# Fitting a minibinder to a bacterial 2'-5' RNA ligase

The chosen site on this 2'-5' RNA ligase from Bacillota poses a problem of mixed chemistry. Aromatic and aliphatic side chains lie among charges, amides and exposed backbone, spread over a helix, several strands and their loops. A binder must cover the greasy patches while replacing the hydrogen bonds that polar groups lose when water leaves.

Target sequence: MTKRTILIFPIFDNMEIINKIREKYDPLANLIAPHITLVFPFESELADEELFKILEKRLSQFRPFEVEFQGFSKNISRNGNYLFLNIIKGQNTISEIHDILYENEFNEYYSDIPYLPHITVGKFKNEELLELAFRDANQYNKLFLCQINKISIEMIGSNEESIIVKERYLDTN

Starting binder, 65 residues: MKKKLTKYEKRQLKHIRKVLREHFPELSEEDIDEIIEAIAELDEESFSRVAYFLLAKYAVVYPDR

A model of the two together, with the target as the first chain:
Amino acid sequence: MTKRTILIFPIFDNMEIINKIREKYDPLANLIAPHITLVFPFESELADEELFKILEKRLSQFRPFEVEFQGFSKNISRNGNYLFLNIIKGQNTISEIHDILYENEFNEYYSDIPYLPHITVGKFKNEELLELAFRDANQYNKLFLCQINKISIEMIGSNEESIIVKERYLDTN
Amino acid sequence: MKKKLTKYEKRQLKHIRKVLREHFPELSEEDIDEIIEAIAELDEESFSRVAYFLLAKYAVVYPDR
Repeated sequence: MTKRTILIFPIFDNMEIINKIREKYDPLANLIAPHITLVFPFESELADEELFKILEKRLSQFRPFEVEFQGFSKNISRNGNYLFLNIIKGQNTISEIHDILYENEFNEYYSDIPYLPHITVGKFKNEELLELAFRDANQYNKLFLCQINKISIEMIGSNEESIIVKERYLDTN
Repeated sequence: MKKKLTKYEKRQLKHIRKVLREHFPELSEEDIDEIIEAIAELDEESFSRVAYFLLAKYAVVYPDR
């Protein structure tokens, strides 16, 4: 069995701003690029090609789409203290992809926890550190724009590193 | 004309209603209904901003890959 994730890796102008925030605050900054999670980590015996065929089958109706990011949110829960970069356009399409992926082959991994698509930019030991990082990140009142044209299949390595094994490009026609 | 809600928006409004009940007990059900109706009519960008304000702050979500 290997540990897998299905993700979007957005690329946008001024991405260095987000990378700089993540270097300060995100323990995953050197292990995985900024990303939006569609299917959260799961253990699977399926081969890379089998996972790719599932994406091909389930996502055939989706075309490249625009996403906009702006602003940050504090997330405080039993899971920890996190800083998110918010999505302000495209979340409906992202959520539809998320839902379709969980409806069949991955349904056994689905949970009732609300899905709020985002890019994680920091993790914090306590709320006080999160508040300081929130104020720091809010200096960047910028709109980040990109087009999403692919969905990536990740294998998570034994050192938590991101290994992208397949990418499904969305149809353009 | 009322905006037609996506499946995603309907689900987020369900979670927002739960947040309002749990974290703002002074609100009546009528207050909550009015708030939900107002949020439901927002455009995509405005809906998203309100959803992050309420759900990231008050709900348990998956924070991390």

All structures and changes in binding described here are computed, not measured.

The binder starts with helix 1 against the target's Gln91 to Asp99 region, helix 3 across its strands, and a C-terminal tail reaching toward its Glu154. Each design is made from, and compared with, the best so far, called the parent. In every contact, the binder residue comes first and its partners belong to the target.

## 1. Helix 3 and the tail

With E44H, P63T, D64I and R65F, the interface is predicted to bind far worse. In the parent, Glu44 hydrogen-bonds to the backbone of Gly90, Pro63 and Asp64 rest against Tyr82, and Arg65 forms a salt bridge with Glu154. The variant cannot be placed reliably on the target, so no single change can be blamed. The parent stays.

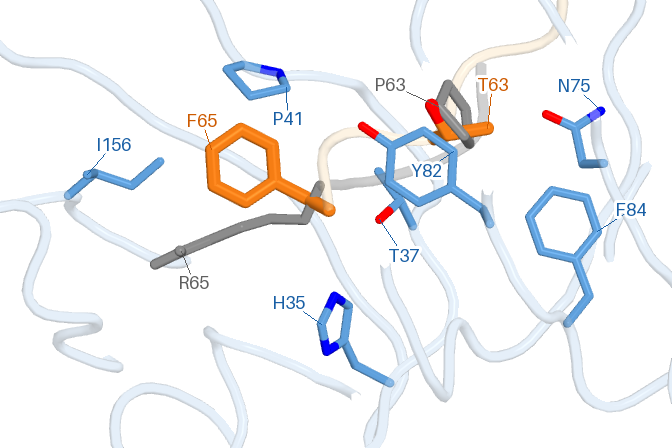
R65F and P63T near the target's His35, Tyr82, Phe84 and Ile156, with old side chains gray, new ones orange and target residues blue. The close-ups each come from a single predicted structure, whose polar contacts are dashed; the discussion ignores those that don't recur across predictions.

## 2. Positions 8 and 63

The Y8N, P63N variant is predicted to engage the target more strongly than the parent. Tyr8 lies across Gln91, Asn92, Ser95 and Pro117, whereas Asn8 hydrogen-bonds to Ser95 and the Tyr115 backbone. A small amide plausibly suits this polar patch. Asn63 keeps proline's contacts with Tyr82 and Phe84, and trades backbone bonds to His118 and Thr120 for a bond to Asn75. Both changes are carried forward.

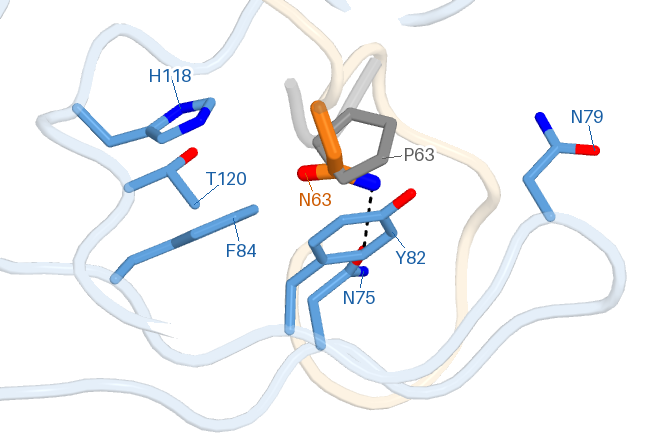
P63N among the target's Asn75, Tyr82, Phe84, His118 and Thr120.

## 3. Positions 12 and 44

Calculations indicate that Q12N with E44P is about neutral toward complex formation. The shorter Asn12 loses glutamine's bond to the Tyr115 backbone. Glu44 bonds to the backbone of Gly90, Gln91 and Asn92, while Pro44 holds only Gln91, through its own main chain. New contacts from His15 to Asp112 and Ile113 may compensate. Neither change is kept.

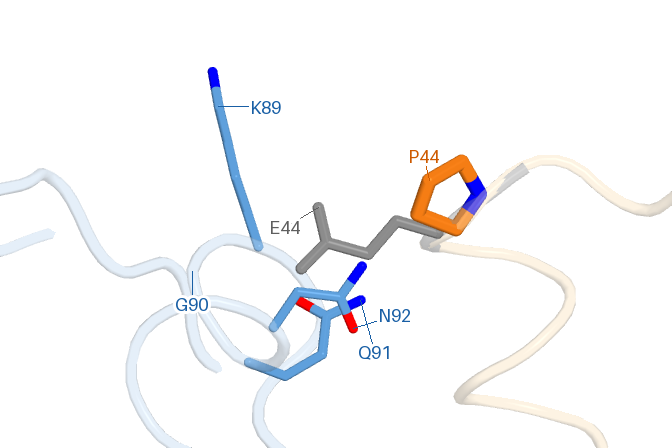
E44P beside the target's Lys89, Gly90, Gln91 and Asn92.

## 4. Positions 56 and 61

If A56W and V61W are made, binding is likely to be far poorer. Ala56 and Val61 both rest on Phe84. Trp56 spreads to Ser73, Leu116 and His118 but loses alanine's backbone bond to Asn75, while Trp61 leaves Phe84 for Pro114 and Leu116. The rings touch more surface, yet may be too bulky for a close fit. The parent stands.

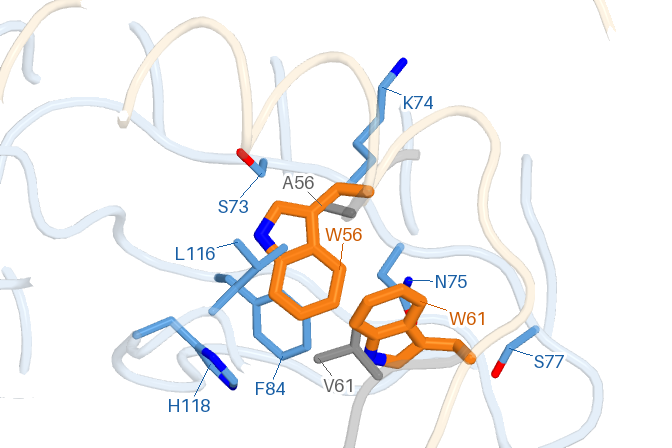
A56W and V61W near the target's Asn75, Phe84, Leu116 and His118.

## 5. Positions 48 and 60

For S48A with V60D, the computed verdict is an improved binder. Ala48 gives up serine's hydrogen bond to Gln91. Val60 only grazes the target, but Asp60 forms a salt bridge with Arg78 and bonds to its backbone. Matching an acid to this basic loop is the likelier source of the gain, though it is not tested alone. Both changes enter the parent.

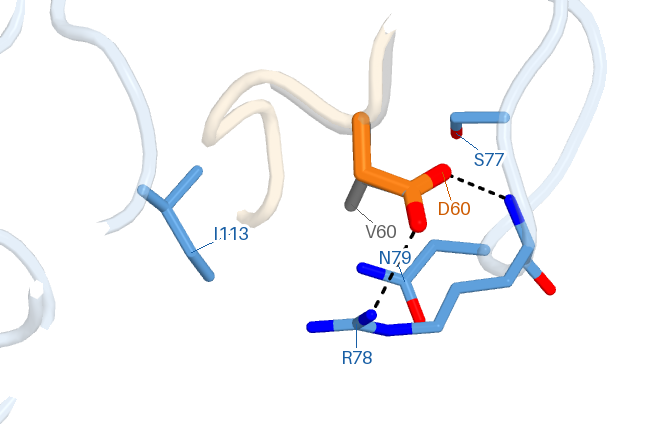
V60D beside the target's Ser77, Arg78 and Asn79.

## 6. Positions 48 and 65

With A48D and R65F, the interface is predicted to bind worse. Asp48 restores a hydrogen bond to Gln91. Arg65, however, lies along Ile32, Pro41 and Ile156 while pairing with Glu154 and the Glu160 backbone, and Phe65 finds no lasting partner. Losing a side chain that offers both a hydrocarbon stem and a charged tip probably outweighs the new bond. Both changes are dropped.

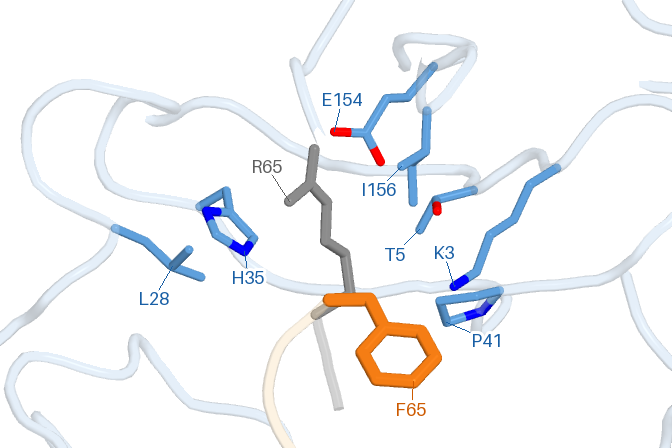
R65F near the target's His35, Pro41, Glu154 and Ile156.

## 7. Positions 51 and 63

The A51S, N63A variant is predicted to engage the target about as strongly as the parent. Position 51 only brushes Leu116 in either form. Asn63, by now bonded to His118 and Thr120, becomes an alanine that still meets Tyr82 and Phe84 and reaches Thr120 through its backbone. Asp64 also gains a salt bridge with Lys123. The amide at 63 seems dispensable, but the parent is retained.

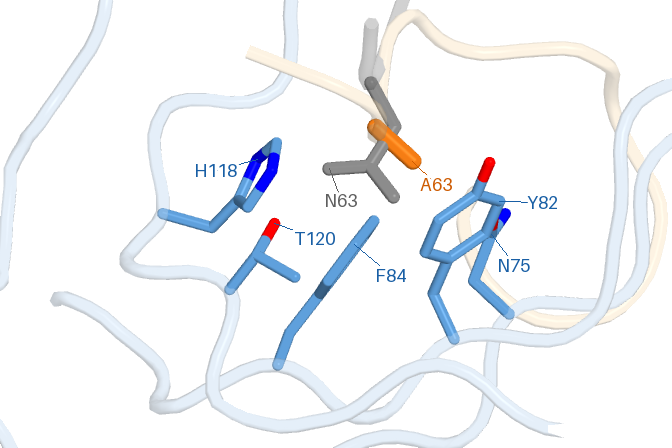
N63A among the target's Tyr82, Phe84, His118 and Thr120.

## 8. Positions 44 and 65

Calculations indicate that E44Q with R65V disfavors complex formation. Gln44 still touches Asn92 but loses glutamate's bonds to the Gly90 to Asn92 backbone, where a carboxylate may be the better acceptor. Val65, short and uncharged, gives up the Glu154 salt bridge and merely skims Leu28. Either loss could matter, and neither change is adopted.

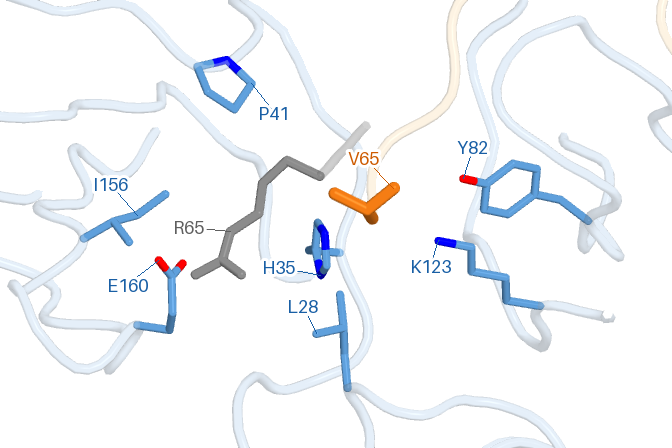
R65V near the target's Leu28, His35, Ile156 and Glu160.

## 9. Position 49 and the tail

If R49F, Y62V, D64W and R65L are made, binding is likely to be poorer. Phe49 loses arginine's bond to Gln70. Val62 keeps tyrosine's contacts with Phe40 and Ile113 but not its bond to Ser111. Trp64, like the aspartate it replaces, makes little contact. Leu65 reaches Leu28 and Thr37 but cannot pair with Glu154. The added hydrophobic surface apparently fails to repay the lost polar bonds, and the parent stays.

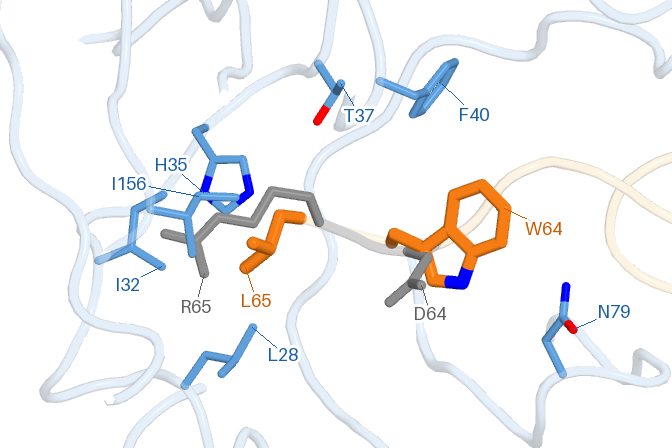
R65L and D64W near the target's Leu28, Thr37, Phe40 and Asn79.

## 10. Positions 60 and 62

For D60E with Y62R, the computed verdict is a roughly equivalent binder. Glu60 leaves Arg78 and settles against Ile113. Arg62 covers Phe40 and Ile113 as tyrosine does, exchanging the Ser111 bond for a main-chain bond with Pro114. Loss and gain may cancel, and position 62 appears not to need a ring. Neither change is kept.

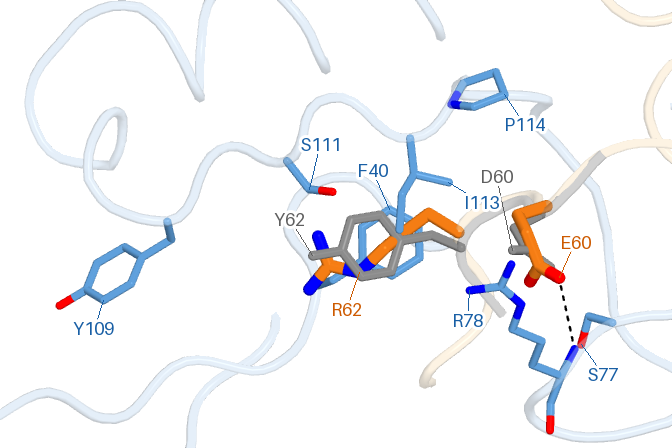
Y62R and D60E near the target's Phe40, Arg78, Ile113 and Pro114.

## 11. Positions 8 and 63

With N8F and N63L, the interface is predicted to bind worse. Phe8 lies where the original tyrosine lay and cannot make asparagine's bonds to Ser95 and Tyr115. Nearby, Glu9 loses its bond to Asn92. Leu63 keeps the Tyr82 and Phe84 contacts but no longer bonds to His118 or Thr120. Since design 7 tolerates a nonpolar residue at 63, suspicion falls more on Phe8. The parent stands.

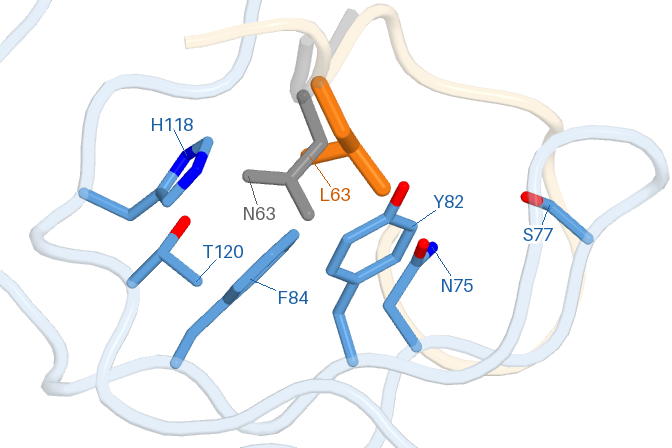
N63L among the target's Tyr82, Phe84, His118 and Thr120.

## 12. Positions 52 and 60

The Y52K, D60S variant is predicted to engage the target far less strongly than the parent. Tyr52 nestles among Ser73, Asn86, Ile87 and Leu116, bonding to Gln91 and the backbone of Ile87 and Pro117. Lys52 keeps only the contacts with Asn86 and Leu116, presumably because a flexible chain cannot stand in for a flat ring and hydroxyl. Ser60 also lets go of Arg78, so the blame may be shared. Both are discarded.

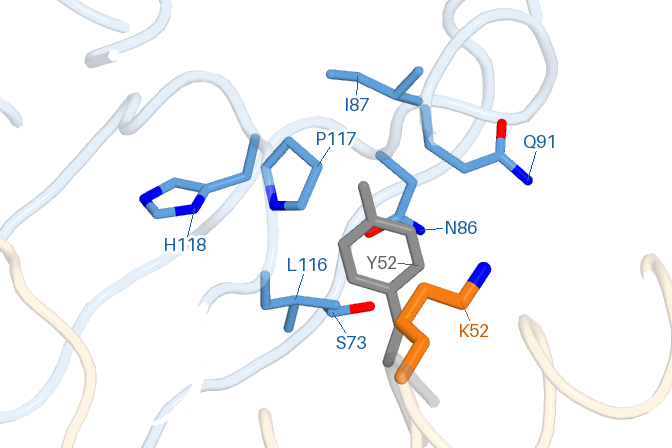
Y52K among the target's Asn86, Ile87, Leu116 and Pro117.

## 13. Positions 6, 8, 57 and 63

Calculations indicate that T6S, N8Y, K57Q and N63A together disfavor complex formation. Ser6 loosens threonine's contact with Asn92, position 57 stays marginal, and Ala63 lies against Tyr82 and Phe84 without hydrogen bonds. Tyr8 repeats the phenylalanine pattern: the bonds from Asn8 disappear, as does that from Glu9 to Asn92. This again points toward the ring at 8. The parent is unchanged.

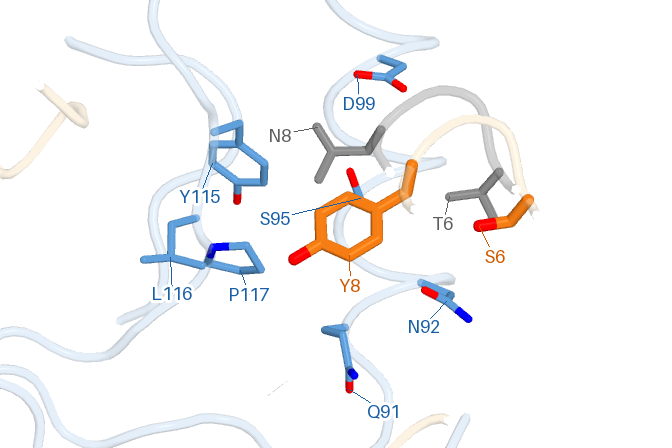
N8Y and T6S beside the target's Gln91, Asn92, Ser95 and Tyr115.

## 14. Positions 44 and 60

If E44Q and D60E are made, binding is likely to be far poorer. Gln44 again loses the bonds to the Gly90 to Asn92 backbone, while Glu60 this time keeps the Arg78 salt bridge. That implicates Gln44, yet Pro44 is tolerated in design 3 with fewer bonds than glutamate, so the contacts do not fully explain so large a drop. Neither change is carried forward.

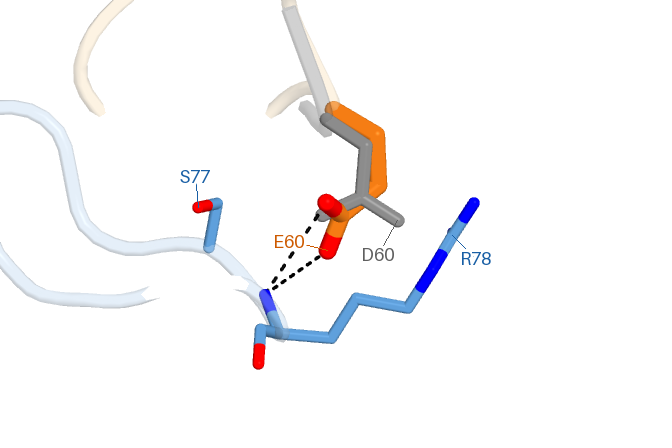
D60E beside the target's Ser77 and Arg78.

## 15. Positions 8, 11, 56 and 63

For N8Y, R11K, A56S and N63E, the computed verdict is an impaired binder. Lys11 keeps arginine's salt bridge with Asp99 but not its bond to Tyr110. Ser56 adds a bond to the Lys74 backbone, and Glu63 preserves those to His118 and Thr120. Tyr8 once more forfeits the bonds to Ser95 and Tyr115, making it the likeliest cause. The parent stays.

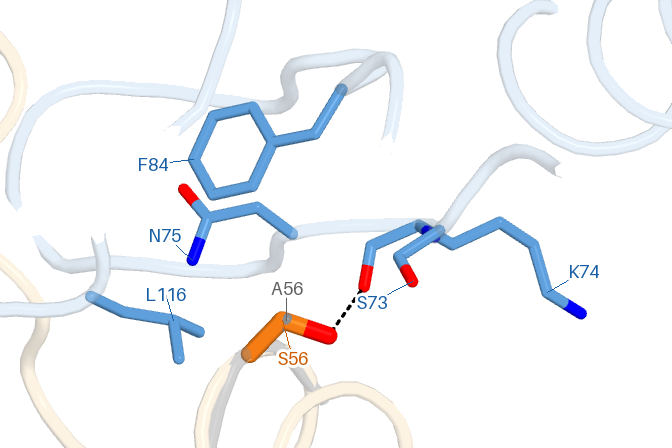
A56S near the target's Lys74, Asn75 and Phe84.

## 16. Positions 6, 15, 57 and 62

With T6S, H15M, K57Q and Y62A, the interface is predicted to bind better. Ser6 now hydrogen-bonds to Asn92, and Asn8 trades Tyr115 for Gln91 and Asn92. Met15 keeps histidine's contact with Pro114 but not its bond to Asp112. Gln57 makes a main-chain bond with Lys74, which lysine hardly reaches. Ala62 loses Ser111, still meets Phe40 and Ile113, and pairs its backbone with Pro114. Closer main-chain fit may explain the gain, though no change is isolated. All four are carried forward.

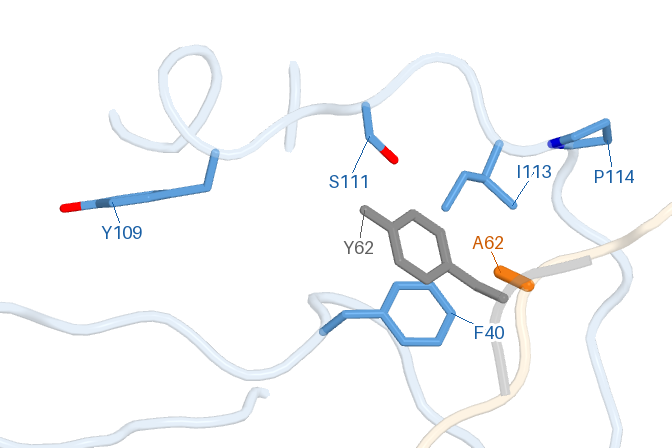
Y62A among the target's Phe40, Ser111, Ile113 and Pro114.

## 17. Positions 45 and 60

The E45Q, D60N variant is predicted to engage the target about as strongly as the parent. Gln45 stays against Ile88 and removes a like-charge pairing with Glu68. Asn60 loses the salt bridge with Arg78 but still bonds to its backbone. Either the two effects offset each other or neither charge matters much. The parent is retained.

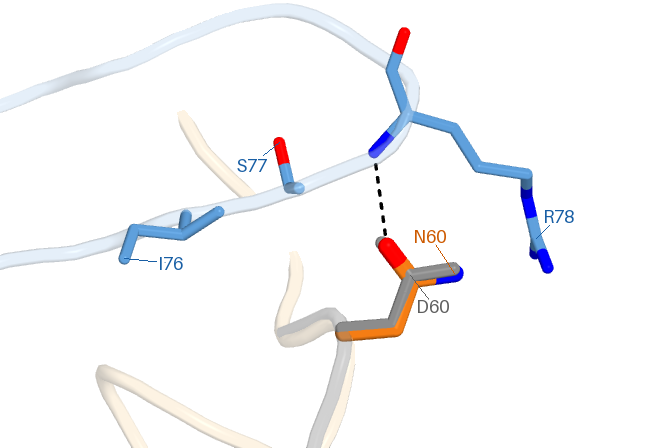
D60N beside the target's Ile76, Ser77 and Arg78.

## 18. Positions 12 and 62

Calculations indicate that Q12E with A62L strongly disfavors complex formation. Glu12 loses glutamine's bond to Gln91, and the neighboring bonds from Ser6 to Asn92 and Asn8 to Gln91 go too. Leu62 keeps all of alanine's contacts. Because bulky residues fit at 62 in earlier designs, the likelier cause is an acid unsettling helix 1's polar network. Both changes are dropped.

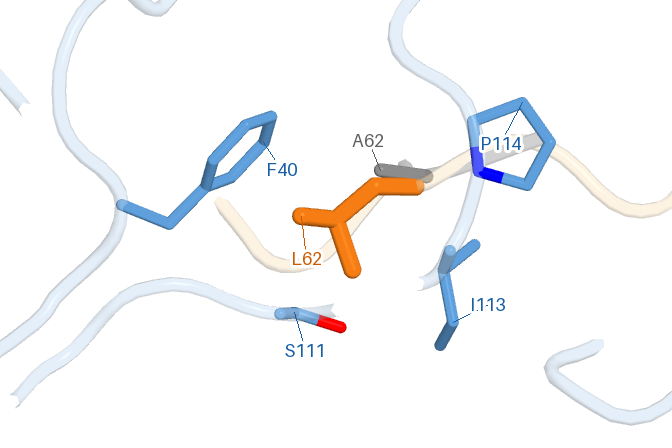
A62L among the target's Phe40, Ile113 and Pro114.

## 19. Positions 9, 49, 64 and 65

If E9A, R49L, D64G and R65K are made, binding is likely to be poorer. Ala9 loses the bond to Asn92, Leu49 the bond to Gln70, and Gly64 the bonds that aspartate now makes to His35 and Thr37. Lys65 preserves the Glu154 salt bridge but leaves Ile32, Ile156 and Glu160. With so many losses, it is unclear whether lysine alone would serve. The parent stands.

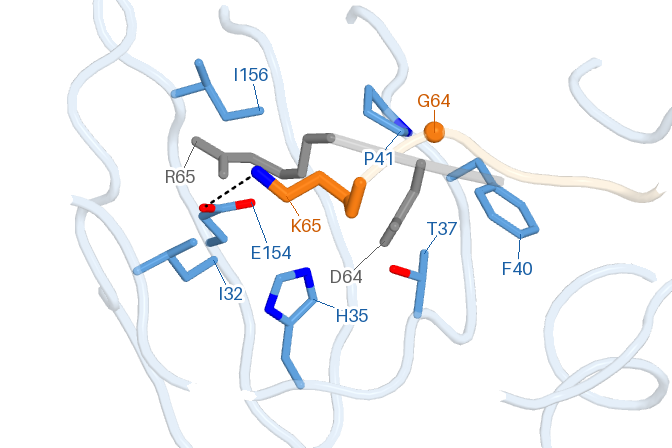
R65K and D64G near the target's His35, Thr37, Glu154 and Ile156.

## What this target wants

The best binder is design 16, which carries T6S, Y8N, H15M, S48A, K57Q, V60D, Y62A and P63N. Its interface is modelled with confidence, and it is predicted to bind far better than the start.

Final sequence: MKKKLSKNEKRQLKMIRKVLREHFPELSEEDIDEIIEAIAELDEESFARVAYFLLAQYADVANDR

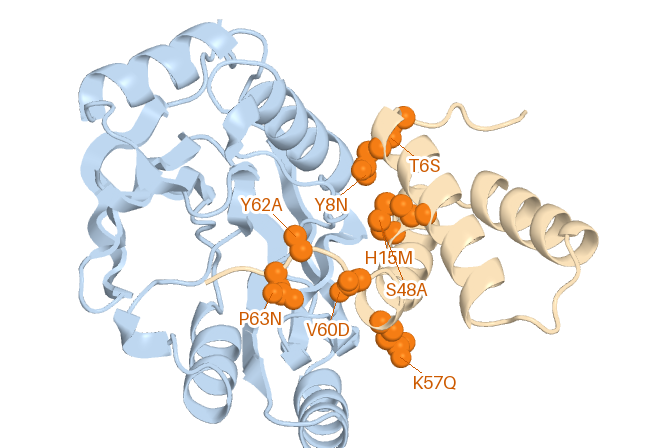
The whole final complex, with the target pale blue, the binder pale orange and side chains that differ from the start as orange spheres.

Every design combines changes, so these preferences are inferred. Against the target's Gln91, Asn92 and Ser95, the predictions favor polar hydrogen-bonding side chains, here the binder's Ser6, Asn8, Glu9 and Gln12, with Arg11 pairing with the target's Asp99. In the center they favor the binder's Tyr52 against Ile87, Leu116 and Pro117, and compact residues at 56 and 61 over the target's Phe84.

In the tail, they favor aspartate or asparagine at 60 to hold the target's Arg78 backbone, and arginine at 65 to lie along Ile156 and pair with Glu154. Positions 62 and 63 are more forgiving, and alanine can suffice at either.

The predictions argue against rings at binder position 8, an acid at 12, glutamine at 44, lysine at 52, paired tryptophans at 56 and 61, and hydrophobic replacements at 65. Across this site, they favor well-placed hydrogen bonds and a close fit over added bulk.